A tyrosine on one of the target's helices lies near the middle of this site, with hydrophobic side chains around it and the exposed edge of a β-strand close by. The target is a plasmid maintenance system killer protein from a Dehalococcoidia bacterium, possibly just one domain of it, and the binder is a 126-residue nanobody.

Target sequence: MAIRTWGPYVGRRYIERVNILMQVRDFDELADIPPLCFHPLTGDRAGQYAIRLTGQVRLVFALTGPNAVTVEEVVDYHG

Starting nanobody: QVQLQESGGGLVQAGGSLRLSCAASGSTSSIKTMGWYRQAPGKEREFVAGIINDIVYYYADSVKGRFTISRDNAKNTVYLQMNSLKPEDTAVYYCAVDREIFFFEGFEDPDSWDYWGQGTQVTVSS

Every structure and outcome here is computed, and none is measured. Numbering runs sequentially along each chain, without an antibody scheme.

The nanobody's CDR2 lies along the strand edge, where its I55 and Y57 make backbone hydrogen bonds to target V69 and V71. Binder Y58 hydrogen-bonds to that central tyrosine, Y14, while binder I52, N53 and I55 gather around target M22. CDR3 covers the helix with I101 and F103 and reaches the target's N-terminal loop with E105. From the framework, K64 forms a salt bridge to target E72. Each round edits the parent sequence, meaning the best design so far.

We begin with I55L/I101T/F103I, and predicted binding drops sharply. In the parent, I55 of CDR2 rests on target M22, while in CDR3, I101 covers target I15, V18 and M22 and F103 covers W6, G11 and Y14. The variant has no reliable pose. Shrinking both CDR3 side chains plausibly uncovers the helix, but the three edits cannot be separated.

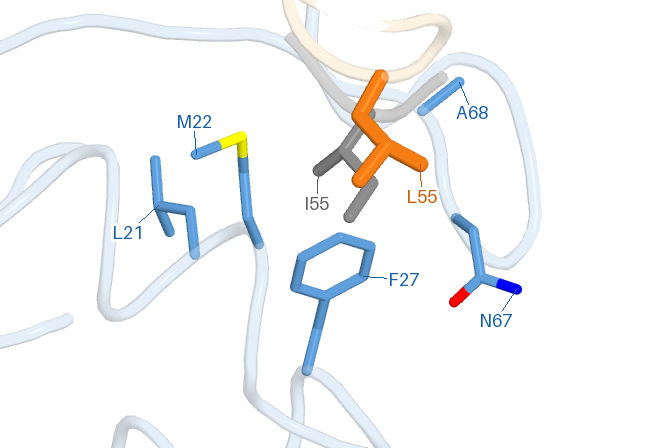
I55L near target L21, M22 and F27, with the old side chain gray, the new one orange and target residues blue. These views use one predicted model apiece and draw its polar contacts as dashes; the text follows the consensus of the predictions, so the two can differ.

The N53Y/Y59L/E108L variant has a lower estimated affinity than the parent. In CDR2, N53 had touched target M22 and Y59 had lain against T70, whereas E108 in CDR3 had no lasting contact. The model cannot place this variant with confidence, so the cause stays open.

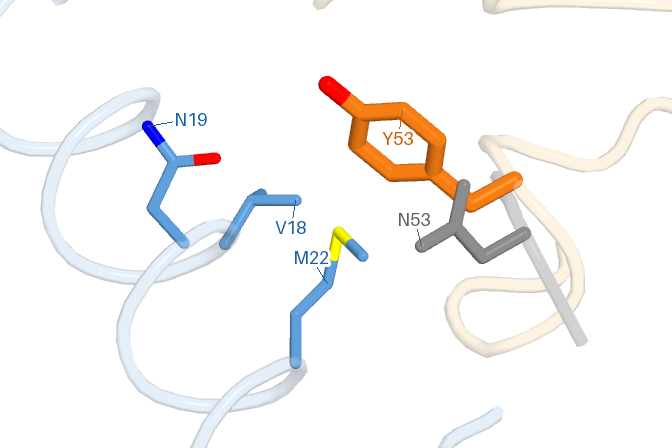
N53Y beside target V18, N19 and M22.

Y58I/F103L/F104N seems to hurt predicted binding badly. It removes three aromatic rings: Y58 from target Y14 and V71, F103 from the helix, and F104, also in CDR3, from target V71 and V74. No dependable pose emerges. Losing so much nonpolar surface, along with the hydroxyl of Y58, is a reasonable explanation.

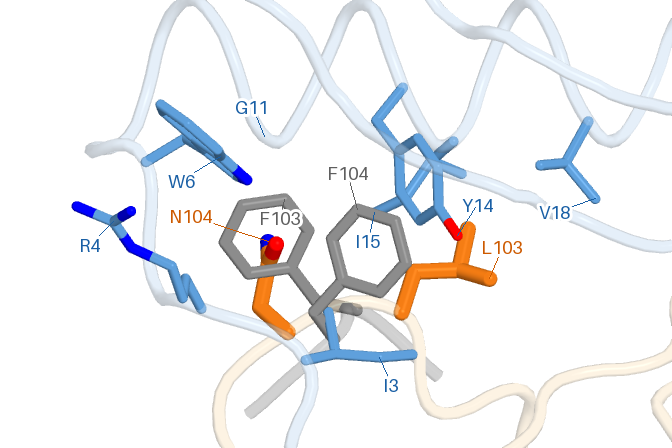
F104N and F103L with target W6, G11, Y14, I15 and V18.

With V56F/F103Y, modelled binding falls. V56 in CDR2 had packed against target V69, and its replacement is much bulkier, while the tyrosine adds a hydroxyl to the ring facing target W6, G11 and Y14. Either could be awkward, and the pose is too uncertain to say. We still have the starting design as parent.

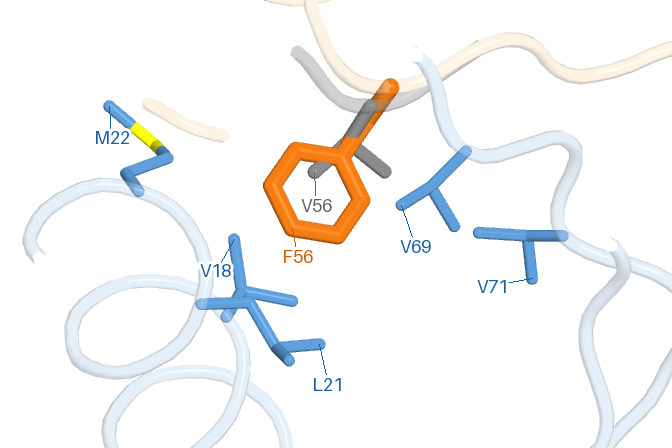
V56F among target V18, L21, M22, V69 and V71.

For I55V/Y57Q/F103M, affinity is estimated to be higher than the parent's. V55 keeps the contact with target M22 and the backbone bond to V69. Q57 keeps its backbone bonds too, and trades the ring's packing on target A68 and V69 for hydrogen bonds to T64 and T70, natural partners for an amide. M103 covers the same target residues as the phenylalanine did, perhaps fitting them more easily with its flexible chain. Elsewhere, binder I52 gains target V18 and I101 leaves M22. The credit is shared, and all three edits enter the parent sequence.

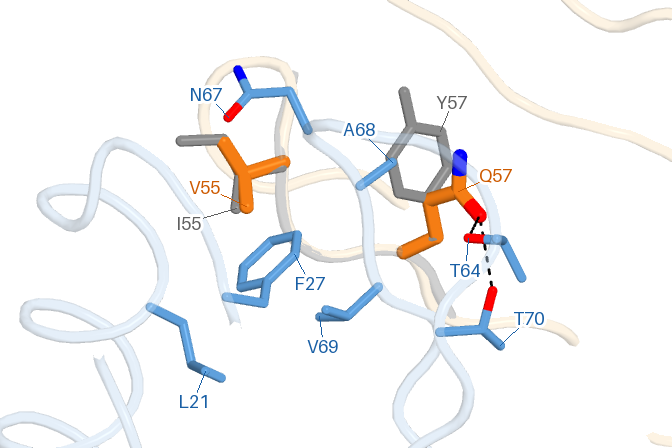
Y57Q and I55V near target F27, T64, A68, V69 and T70.

V56F, now on its own, appears very damaging in the prediction. The valine's packing on target V69 gives way to a complex with no trustworthy pose. My inference is that a ring is too large here and disturbs the strand pairing made by the residues on either side. It could also account for the earlier V56F/F103Y result, which leaves F103Y unjudged.

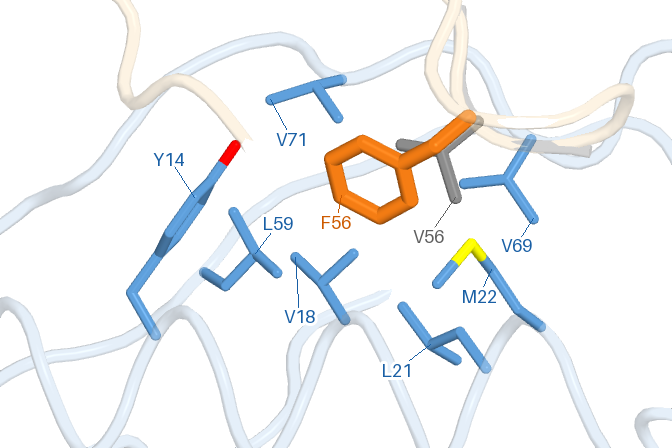
V56F surrounded by target Y14, V18, L21, M22, V69 and V71.

We try N53T, and binding holds steady in the model. Threonine rests on target M22 much as asparagine did, as one might expect for a polar side chain of similar size. Binder V56 picks up target V71, while I52 loses M22 and Y58 loses its hydrogen bond to Y14. The parent keeps N53.

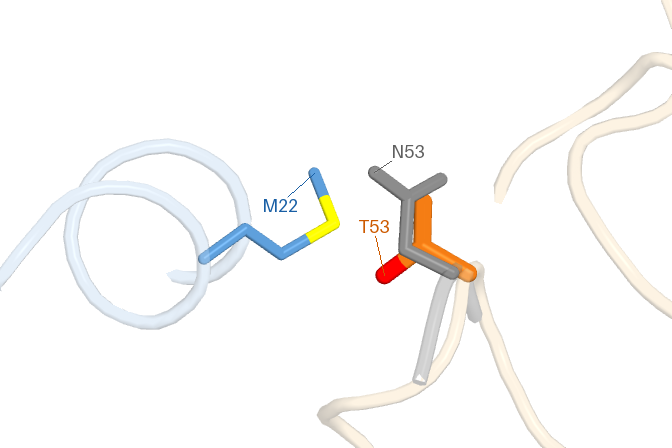
N53T next to target M22.

The N53F/V56M/F104L variant's computed affinity is far below the parent's. The old side chains lay against target M22, V69, and V71 with E73, respectively, and the new ones cannot be located reliably. Enlarging position 56 again coincides with a loss, which fits the idea of limited room, although the other edits may contribute.

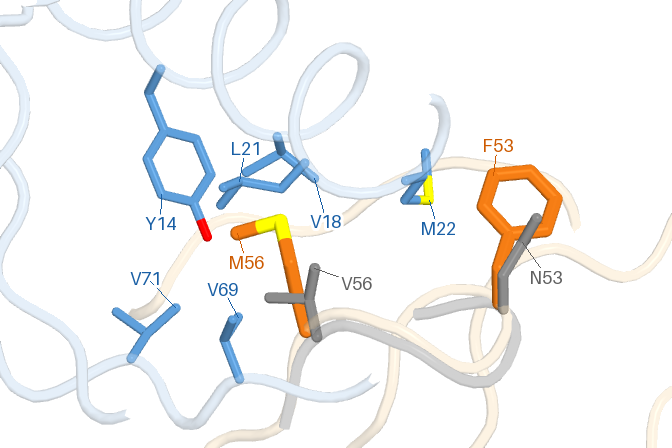
V56M and N53F, with the variant laid onto the earlier design's pose, near target V18, L21, M22 and V69.

F104P seems to help predicted binding. The phenylalanine touched target V71 and E73, and proline retains only V71. Binder I101 gains packing on target Y14, while Y58 gives up its hydrogen bond to that residue. Since the smaller side chain does better, the benefit may be conformational: proline restricts the backbone and could hold CDR3 in a shape that suits the helix. P104 joins the parent sequence.

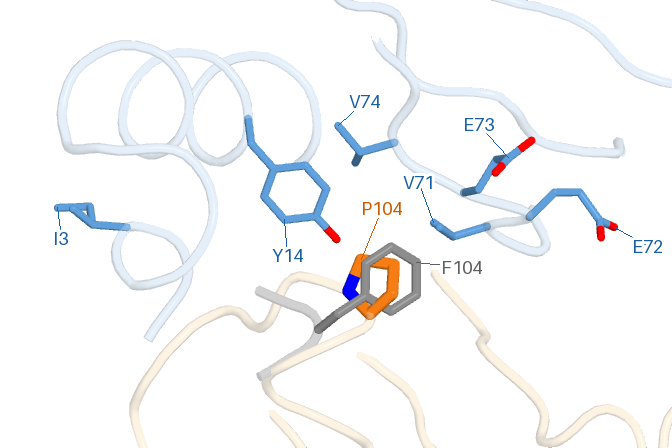
F104P near target Y14, V71, E73 and V74.

Under Y58L, predicted binding drops. Leucine still packs on target V71, and binder V56 even gains target L21, so the contacts do not explain the loss. The hydrogen bond to Y14 was already absent from the parent. Possibly the flat ring covers this part of the strand better than a branched chain can.

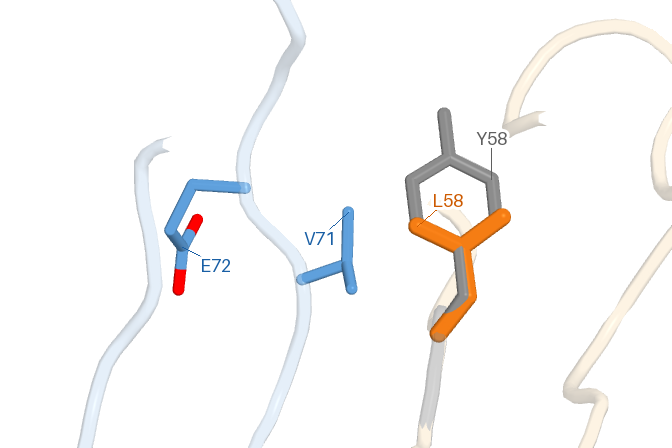
Y58L beside target V71 and E72.

Y58Q/S112D has a much lower estimated affinity than the parent. Glutamine only grazes target V71, where the tyrosine packed, and binder I52 loses target M22. In CDR3, S112 had merely brushed target M1, and the aspartate now forms a salt bridge with R4. That pair is not enough to rescue the variant. Given Y58L, I suspect the lost ring, though S112D is not tested alone.

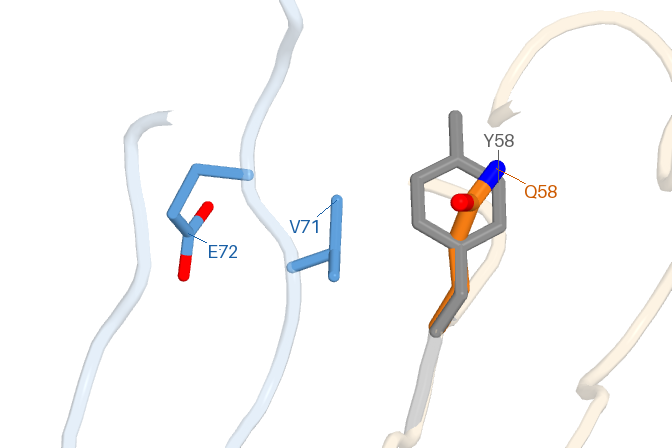
Y58Q beside target V71 and E72.

The I101N change is predicted to hurt severely. Isoleucine packed on target Y14, I15 and V18, whereas asparagine only skims these, along with N19 and M22. This single edit points to a need for nonpolar packing on the helix face, where an amide would shed water and get little in return. The earlier variant containing I101T fits that reading.

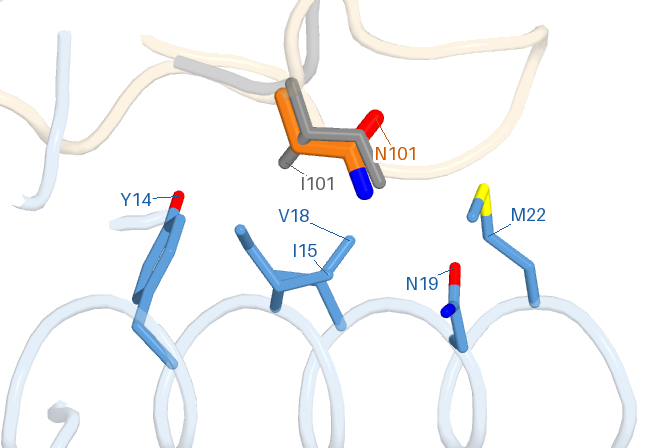
I101N facing target Y14, I15, V18, N19 and M22.

We try Q57Y/M103A/S112G, and modelled binding falls steeply. Tyrosine at 57 recovers its packing on target A68 and V69 but forfeits the hydrogen bonds to T64 and T70. Alanine at 103 still touches target W6 and Y14 but cannot reach V74 as methionine did, and G112 just brushes R4. The contacts around target Y14 rearrange: binder Y58 regains its hydrogen bond and packs there, while I101 loses its packing and F102 its backbone bond. Binder I52 also leaves target M22. An underfilled space at 103 is plausible, but it is confounded with the reversion at 57.

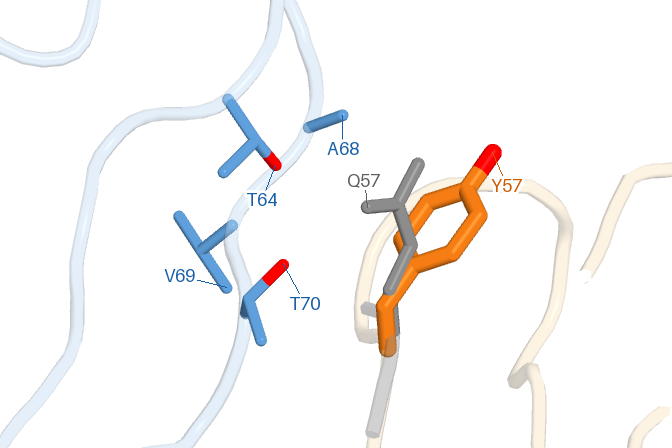
Q57Y over target T64, A68, V69 and T70.

Affinity for the Y58D/I101N variant is estimated to be far lower than the parent's. The packing of Y58 on target V71 and of I101 on the helix is replaced by no credible pose. I101N was already costly alone, so we cannot tell what the aspartate adds, though a charge is an unlikely partner for a valine.

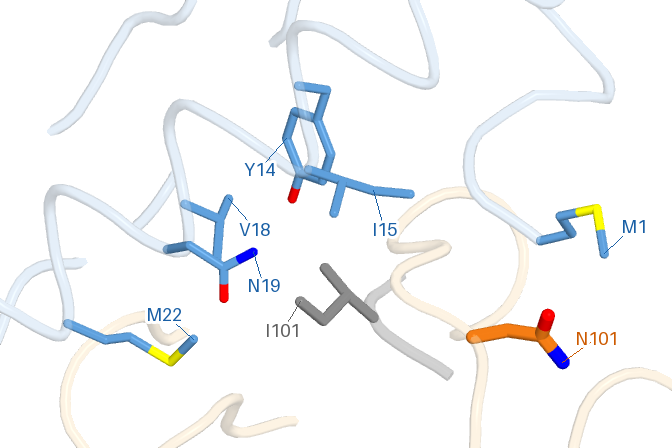
I101N, with the variant laid onto the earlier design's pose, near target Y14, I15, V18 and M22.

V55F appears to weaken predicted binding. The ring keeps the valine's contact with target M22 and its backbone bond to V69, and spreads onto L21, R25, F27, N67, A68 and V69. Binder D54 gains a salt bridge to target R25 and V56 reaches M22, while I52 loses V18. The richer set of contacts does not account for the outcome. The ring may fit only by shifting CDR2 from a better position, and the parent retains V55.

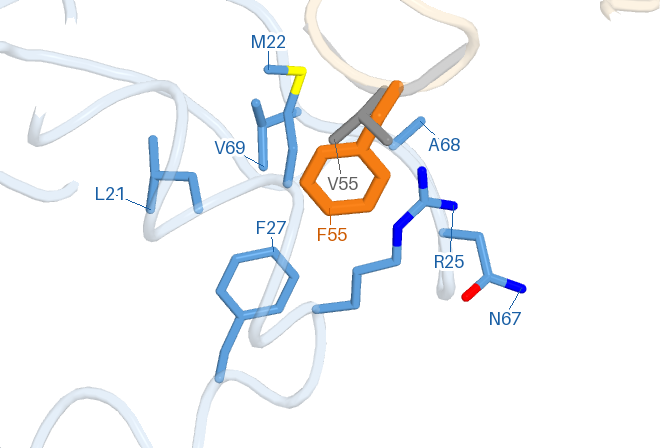
V55F among target L21, M22, R25, F27, N67, A68 and V69.

With N53G/F102L, binding rises in the model. Glycine makes only glancing contact with target M22, where asparagine packed, and L102 in CDR3 keeps the backbone hydrogen bond to target Y14 that phenylalanine made. Binder V56 loses target V69, and Q57 loses its bond to T64 and its packing on T70. Nothing in these contacts explains a gain. Glycine might ease the CDR2 turn, or leucine might sit better in CDR3. Both edits pass into the parent sequence.

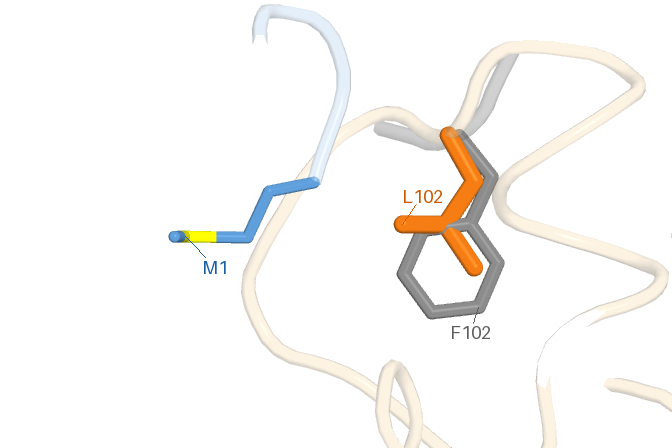
F102L with target M1.

The Q57V/M103W variant's estimated affinity is far below the parent's. Valine preserves the backbone bonds to target V69 and V71 and adds packing on T70. Tryptophan keeps the methionine's contacts with target W6, Y14 and V74, gaining V10 and G11 but losing A2. Meanwhile binder E105 loses its packing on target T5 and its hydrogen bond to W6. The bulky indole may displace that stretch of CDR3, although Q57V could share the cost.

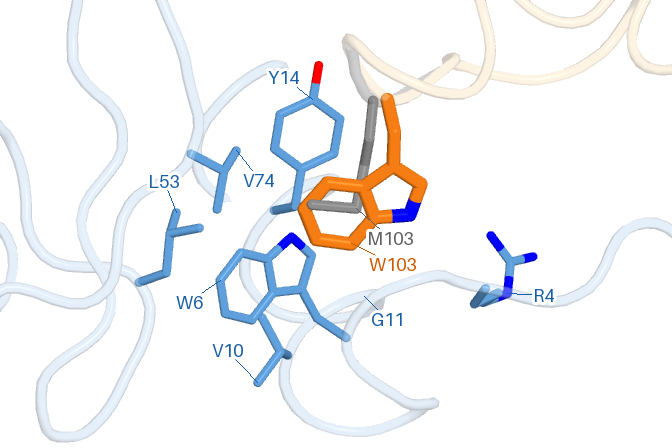
M103W among target R4, W6, V10, G11, Y14 and V74.

The best design overall is therefore the parent carrying N53G/I55V/Y57Q/F102L/F103M/F104P. It is predicted to bind far better than the starting nanobody, and its modelled interface is confident.

Final sequence: QVQLQESGGGLVQAGGSLRLSCAASGSTSSIKTMGWYRQAPGKEREFVAGIIGDVVQYYADSVKGRFTISRDNAKNTVYLQMNSLKPEDTAVYYCAVDREILMPEGFEDPDSWDYWGQGTQVTVSS

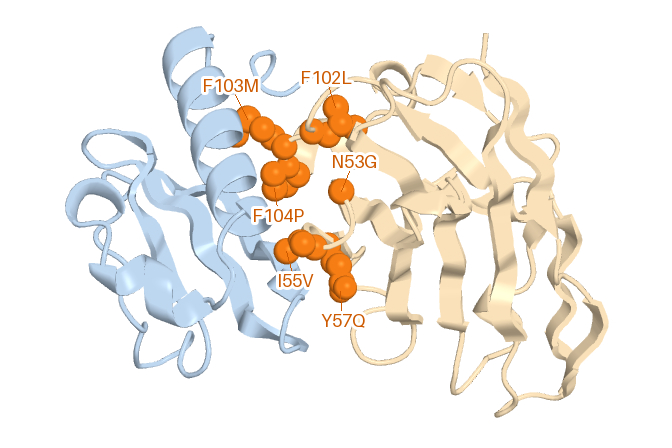
The final complex, with the target pale blue, the binder pale orange and side chains that differ from the start as orange spheres.

Against this target, the predictions favor a CDR2 paired through the backbone of binder positions 55 and 57 with target V69 and V71. They favor compact hydrophobic side chains at 55 and 56, valine at both, with I52 alongside on target V18 and M22. Glutamine at 57 and glycine at 53 belong to the best combination, though neither is isolated and the glutamine's side-chain bonds do not persist. Position 58 does best as tyrosine over target V71, even without a hydrogen bond. Binder Y59 on target T70, K64 paired with E72, and E105 at T5 and W6 are present at both start and finish, but their individual worth is untested.

On the helix, the predictions favor a CDR3 that surrounds target Y14 with a hydrophobic isoleucine at 101, a backbone hydrogen bond from 102, a medium-sized, flexible methionine at 103 and proline at 104. They argue against rings at 55 and 56, a polar side chain at 101 and replacing the tyrosine at 58, and more tentatively against very small or very large residues at 103. Extra contacts and new salt bridges are no assurance of better predicted binding here, since several of the gains come with smaller side chains.